A lysine three residues from the end of the target chain offers a binder several things to hold: a positive charge, a long aliphatic stem and backbone groups for hydrogen bonding. The target is a PRC-barrel domain-containing protein from Thermococci, and the binder is a nanobody, numbered sequentially along its chain. Every structure and binding effect described here comes from prediction, and none from measurement.

Target: MVMRLSAIYGKQIYNTKGNYVGYVDEVLIEIDQGCGRVLALVLPGEKVGVPYDRVTAIGDIILVRAKEE

Starting nanobody: QVQLVESGGGLVQPGGSLRLSCAASGFTVSTYDMAWFRQAPGKEREGVSWLLTIGSLTTYVDSVKDRFTISRHNANNTVYLQMNMLKPEDTAIYYCAAAKDTEYWGREDYYDYWGQGTQVTVSS

That lysine, Lys67, starts out surrounded by the binder's CDR3 residues Asp101, Glu103, Tyr110 and Asp112. Further along the site, the binder's Trp105 lies across the target's Ala40 and the stretch from Val48 to Pro51, while Ile54 and Leu57 of CDR2 meet the surface around the target's Leu39. Each mutant is compared with the baseline, the best design up to that point.

## Arg107 to aspartate

R107D reverses the charge of a CDR3 residue that has no lasting contact with the target. The mutant ranks lower. Asp107 finds no partner either, but the target's Lys67 loses its salt bridge to Asp101 and its hydrogen bond to the Tyr110 backbone. The effect is probably indirect, through the way the loop sits.

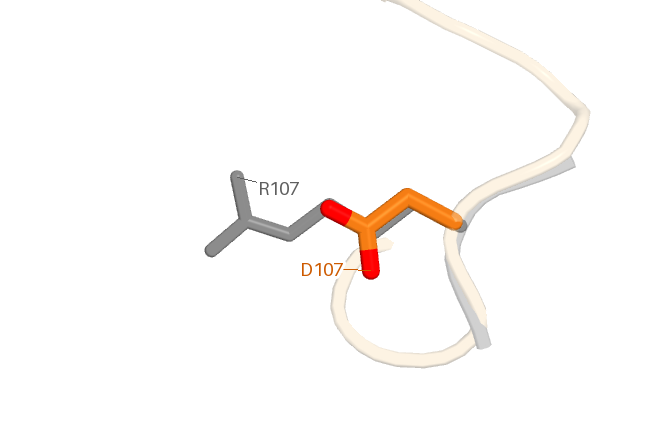
R107D, with no target residue near enough to draw; close-ups show the old side chain in gray, the new in orange and target residues in blue. Throughout, dashed lines are the polar contacts of just the one model drawn; the text goes by what most predictions agree on, which may be fewer bonds.

## Positions 102, 107 and 110

R107D returns alongside T102L and Y110L, all in CDR3. Thr102 hydrogen-bonds through its backbone to the target's Arg54, and Tyr110 both rests against Lys67 and bonds to it through the backbone. The modelled interaction gets stronger, and this mutant becomes the baseline.

Leu102 only grazes the target's Pro51 and Arg54, Asp107 brushes Glu46, and Leu110 lies against Lys67. That lysine gains a bond to the binder's Lys100 backbone but loses the Asp101 salt bridge, and the binder's Glu103 and Tyr104 each give up some packing. These contacts do not explain the gain, and no one mutation can be credited.

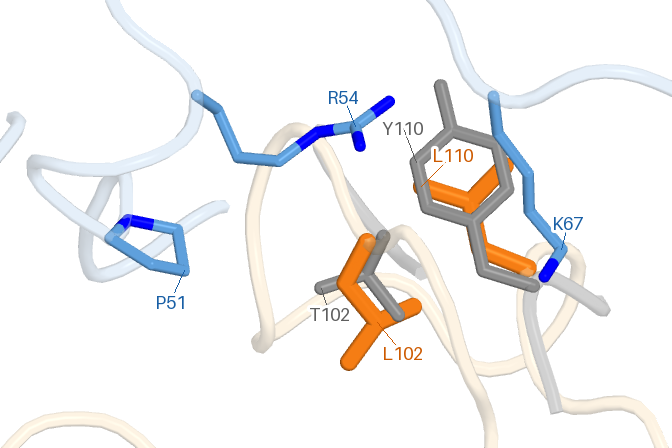
T102L and Y110L beside the target's Pro51, Arg54 and Lys67.

## Glu103 to leucine

E103L removes a CDR3 carboxylate that hydrogen-bonds to the target's Asn15 and to the backbone of Lys67. The result is a far poorer predicted binder, with no reliable docking arrangement. Leucine can make neither bond, which suggests that these polar links help fix the loop on the target.

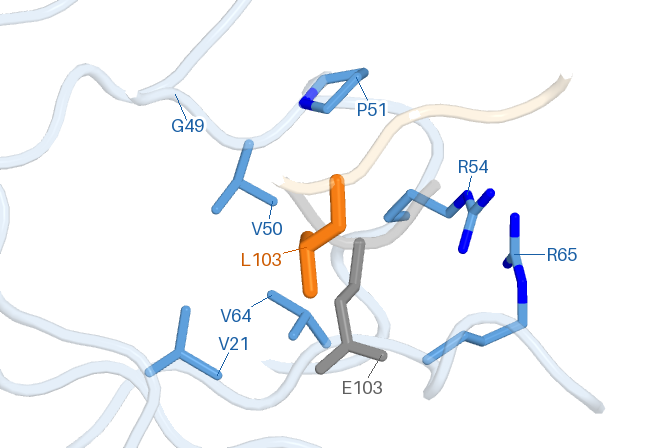
E103L among the target's Val21, Pro51, Arg54, Val64 and Arg65.

## Positions 102, 106 and 107

L102G, G106K and D107F change CDR3 together. Leu102 and Asp107 have only glancing contacts, whereas Gly106 forms a main-chain hydrogen bond with the target's Lys47. This mutant ranks much lower, and its placement on the target is uncertain. Adding a glycine in one place and removing one in another could reshape the loop, but the three effects cannot be separated.

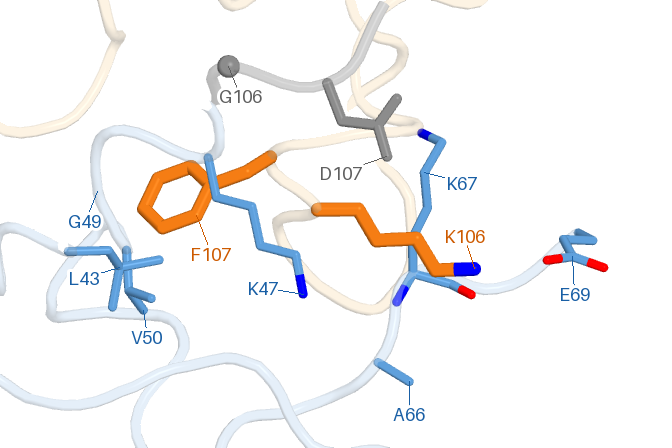
G106K and D107F overlaid on the earlier design's pose, near the target's Leu43, Lys47 and Lys67.

## Glu103 to tryptophan

E103W puts a large aromatic ring in place of the glutamate bonded to the target's Asn15 and Lys67. By the score it is inferior. Trp103 spreads over the target's Asn15, Val21, Arg54 and Val64 through Lys67, but both hydrogen bonds disappear. The binder's Tyr104 also shifts its packing, and Gly106 loses its bond to the target's Lys47. Broad contact may be why tryptophan keeps a pose where leucine does not, yet it seems a poor trade for the glutamate's bonds.

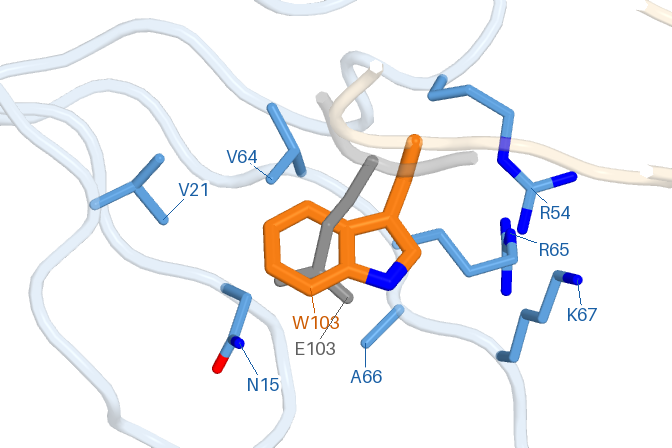
E103W with the target's Asn15, Val21, Arg54 and Val64 through Lys67.

## Ser56 to asparagine

S56N exchanges one small polar residue for another at a CDR2 position with no persistent target contact. The mutant ranks higher and is carried forward. Asn56 also stays clear of the target, so the contacts offer no explanation. An effect on the loop between the binder's Ile54 and Leu57 is possible.

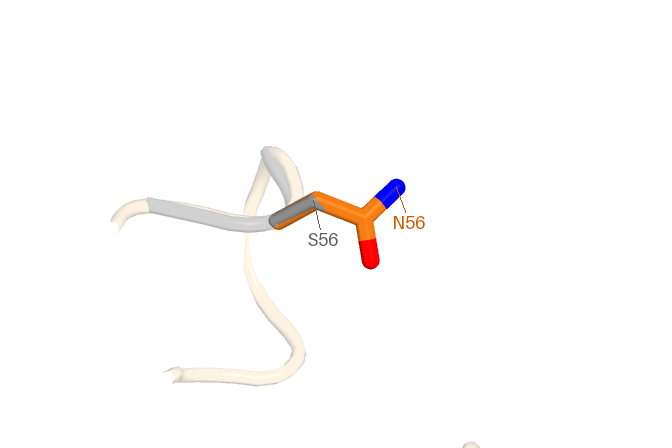
S56N, with no target residue close enough to appear.

## Positions 57, 101 and 110

Here L57M in CDR2 accompanies D101A and L110S in CDR3. Leu57 sits on the target's Leu28 and Leu39, and Leu110 on Lys67. In the current baseline, Asp101 holds the target's Arg54 with a salt bridge and a backbone hydrogen bond. The modelled interaction gets much weaker.

Met57 keeps both leucine contacts, but Ala101 and Ser110 hardly reach their partners, and the Lys100 backbone lets go of the target's Lys67. Losing a charge pair and a hydrophobic contact together is a plausible cause, though the methionine may contribute.

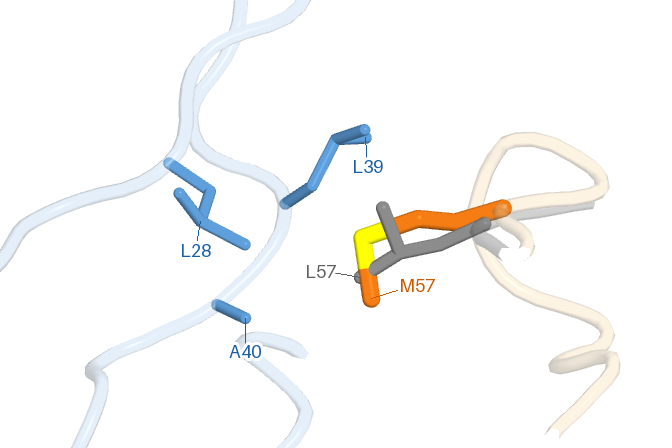
L57M against the target's Leu28, Leu39 and Ala40.

## Leu110 to tryptophan

L110W enlarges the CDR3 side chain that rests on the target's Lys67. It ranks far below the baseline. Trp110 still packs there, and the binder even gains a Leu102 backbone bond to the target's Arg54 and Glu103 packing on Asn15. The contacts give no reason for the drop; perhaps the bulky ring is awkward for the loop to accommodate.

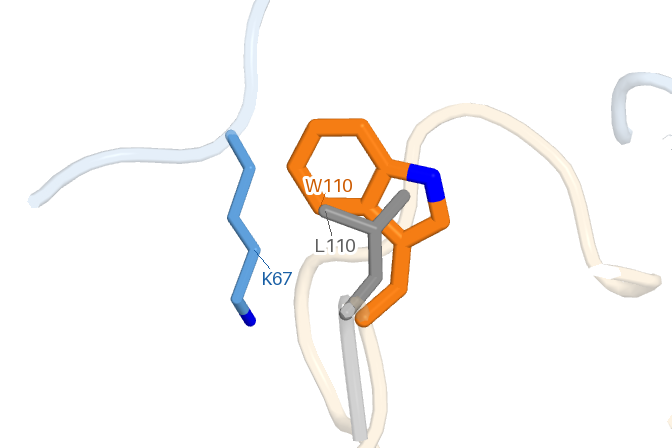
L110W next to the target's Lys67.

## Leu102 to isoleucine

L102I moves a methyl branch on a CDR3 residue that only skims the target's Pro51 and Arg54. This is a much poorer predicted binder. Ile102 remains peripheral, now also brushing Lys67. Further along, the binder's Tyr104 trades the target's Lys47 for Leu43 and Val48, and Gly106 loses its bond to Lys47, much as with E103W. Branching close to the backbone may alter the path of the loop.

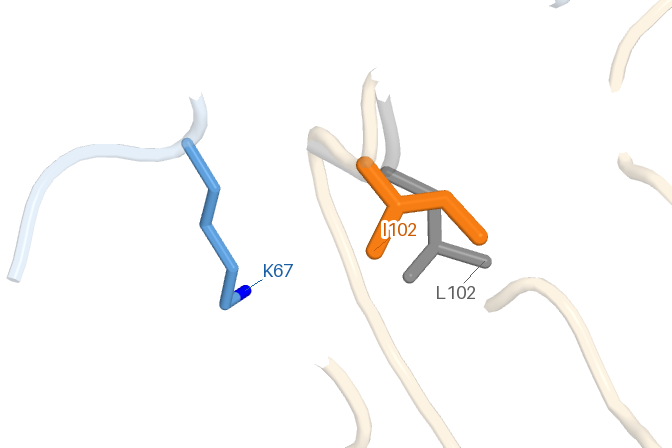
L102I with the target's Lys67.

## Positions 57, 101 and 105

L57E, D101E and W105I touch three parts of the site. Leu57 covers the target's Leu28 and Leu39, and Asp101 pairs with Arg54. Trp105 spans Ala40 and Val48 through Pro51, with a main-chain bond to Gly49. The mutant is far inferior by the score and has no dependable pose. Isoleucine cannot cover the area of an indole, and glutamate brings charge to a hydrophobic patch. Either could be responsible, as could the longer acid at 101.

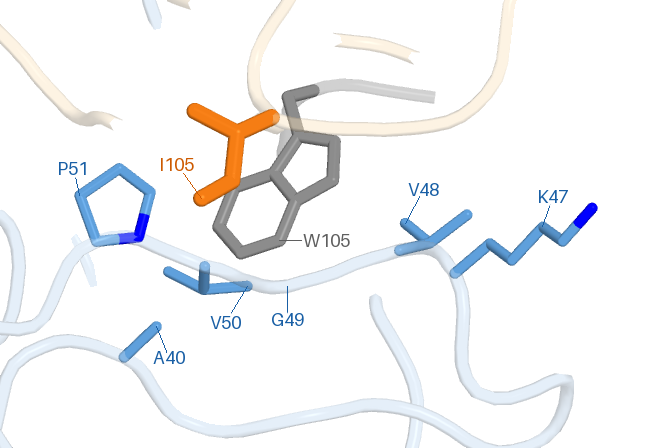
W105I over the target's Ala40 and Lys47 through Pro51.

## Positions 102, 103 and 107

L102T and D107R restore two starting residues, and E103L comes with them. Leu102 and Asp107 touch the target lightly, while Glu103 bonds to Asn15 and Lys67 and packs against Ala66. Predicted binding is much weaker, and no convincing complex emerges. E103L has already had this effect alone, so the missing carboxylate is probably explanation enough.

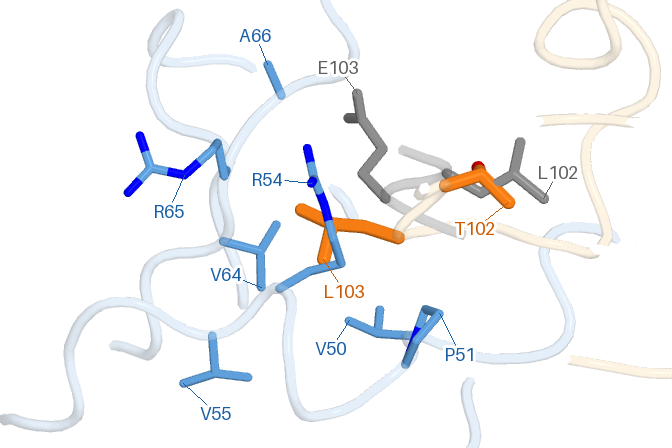
L102T and E103L superposed on the earlier design's pose, near the target's Pro51, Arg54 and Val64 through Ala66.

## Leu57 to asparagine

L57N puts an amide of similar size where the binder's leucine meets the target's Leu28 and Leu39. The mutant ranks far lower and cannot be placed with confidence. The two target leucines offer an amide no side-chain hydrogen bonds, so this spot probably needs a nonpolar partner.

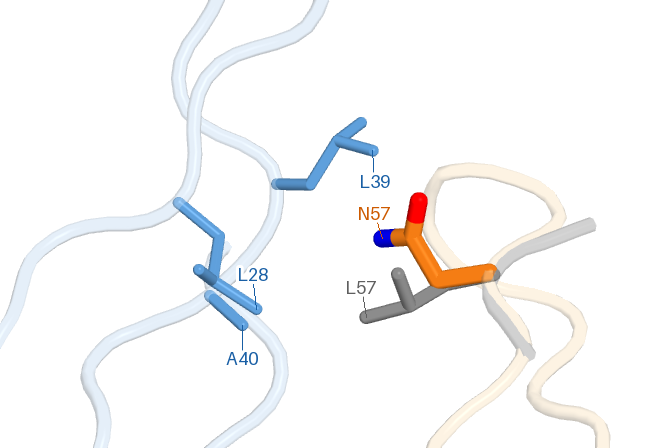
L57N laid onto the earlier design's pose, facing the target's Leu28, Leu39 and Ala40.

## Positions 54, 100 and 112

I54L in CDR2 is combined with K100D and D112T in CDR3. Ile54 packs against the target's Leu39, Pro51, Tyr52 and Asp53. The Lys100 backbone bonds to the target's Lys67, and Asp112 forms a salt bridge with it. The outcome is a far poorer predicted binder with no settled pose. Threonine cannot keep that salt bridge, but the reshaped side chain at 54 and the reversed charge at 100 are also suspects.

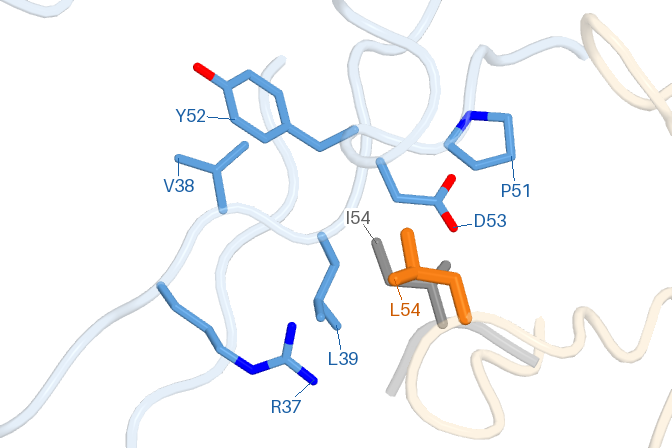
I54L beside the target's Leu39, Pro51, Tyr52 and Asp53.

## Positions 102, 103 and 110

L102S, E103T and L110Y replace the CDR3 leucine near the target's Pro51, the glutamate bonded to Asn15 and Lys67, and the leucine resting on Lys67. The modelled interaction weakens sharply.

Ser102 stays marginal and Tyr110 keeps the lysine contact, but Thr103 packs only on the target's Arg54. Other links rearrange, including a new salt bridge from the binder's Asp101 to the target's Arg65. Threonine is probably too short to stand in for glutamate, although its share of the loss is unknown.

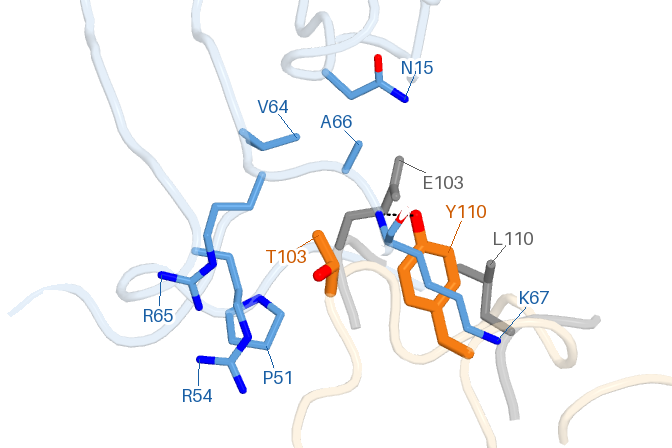
E103T and L110Y among the target's Asn15, Arg54, Ala66 and Lys67.

## Leu57 to phenylalanine

L57F offers the target's Leu28 and Leu39 an aromatic ring in place of the CDR2 leucine. It ranks much lower. Phe57 touches the same two residues, so the contacts leave the loss unexplained. Taken with L57N, the result suggests that this patch selects for shape as well as hydrophobicity.

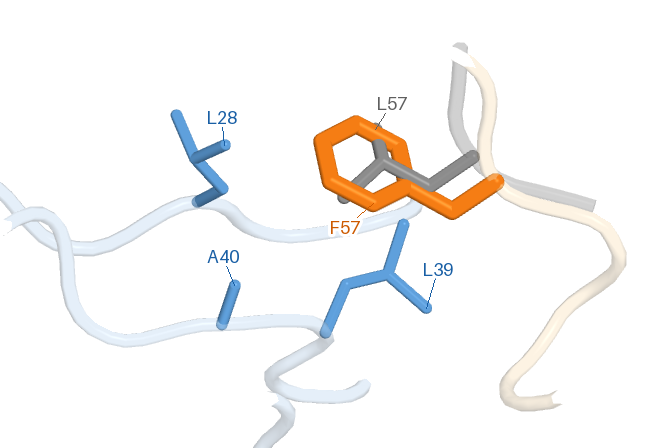
L57F against the target's Leu28, Leu39 and Ala40.

## Thr59 to tyrosine

T59Y lengthens a CDR2 side chain that makes no regular contact with the target. The mutant is a better predicted binder and takes over as the baseline. Tyr59 reaches the target's Leu28 and Val48, which already touch the binder's Leu57 and Trp105, respectively. The ring probably helps by joining those two hydrophobic contacts into a more continuous surface.

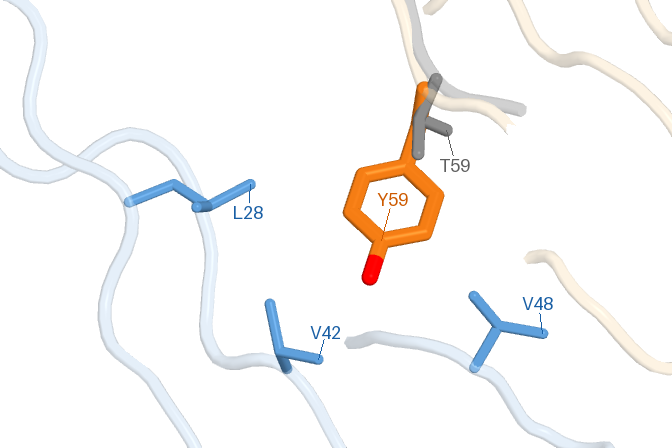
T59Y with the target's Leu28, Val42 and Val48.

## Leu110 to tyrosine

L110Y alone returns the starting residue to the CDR3 position packed against the target's Lys67. The mutant is inferior by the score. Tyr110 keeps that packing, and the Leu102 backbone gains a bond to the target's Arg54, so no lost contact accounts for the result. With both tyrosine and tryptophan trailing leucine, a smaller aliphatic group seems to suit this position better than a ring.

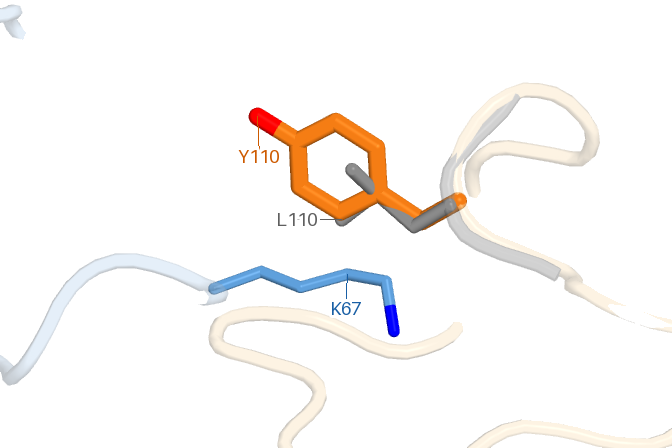
L110Y beside the target's Lys67.

## Positions 57, 102 and 103

L57E, L102F and E103D alter the leucine on the target's Leu28 and Leu39, the leucine skimming Pro51 and Arg54, and the glutamate linking Asn15 to Lys67. The mutant ranks far lower, without a trustworthy pose. Aspartate keeps the charge but may lack the reach, and a polar residue at 57 has already proved costly alone. The part played by Phe102 cannot be told apart.

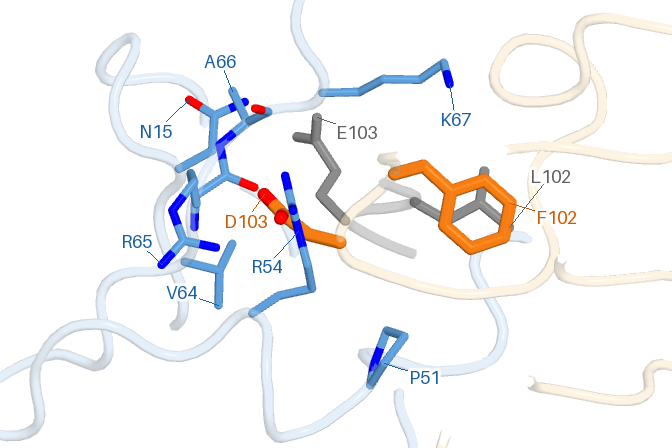
E103D and L102F overlaid on the earlier design's pose, near the target's Asn15, Pro51, Arg54 and Lys67.

## What the target asks of a binder

The best design carries S56N, T59Y, T102L, R107D and Y110L. It ranks far higher than the starting nanobody, and its interface is predicted with confidence.

Final nanobody: QVQLVESGGGLVQPGGSLRLSCAASGFTVSTYDMAWFRQAPGKEREGVSWLLTIGNLTYYVDSVKDRFTISRHNANNTVYLQMNMLKPEDTAIYYCAAAKDLEYWGDEDLYDYWGQGTQVTVSS

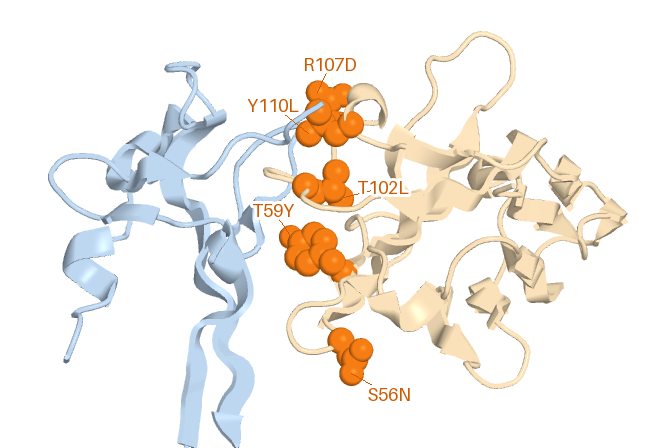
The final complex, with the target in pale blue, the binder in pale orange and the side chains that differ from the start as orange spheres.

The predictions favor close-fitting hydrophobic cover on one side of the site. The binder's Leu57 lies on the target's Leu28 and Leu39, Tyr59 extends to Leu28 and Val48, and Trp50 also touches Val48. The binder's Ile54 and Trp105 cover the surface around the target's Leu39 and Pro51, though neither is tested alone. Beside them, Tyr104 packs on the target's Val21 and Lys47, and the backbones of Trp105 and Gly106 bond to Gly49 and Lys47.

On the other side, the predictions favor well-placed acids. Glutamate at binder position 103, linking the target's Asn15 to the Lys67 backbone, has the clearest support. Asp101 pairs with the target's Arg54 and Asp112 with Lys67, which also takes a backbone bond from Lys100 and packing from Leu110. Leucine at 102 and asparagine at 56 are preferred despite little or no contact.

The changes to avoid, by these predictions, are a polar or aromatic residue at binder position 57, loss of the glutamate at 103, isoleucine at 102 and a large ring at 110. Extra contacts do not by themselves make a better predicted binder; the clearest gain comes from reaching further across the hydrophobic patch while keeping the polar links in place.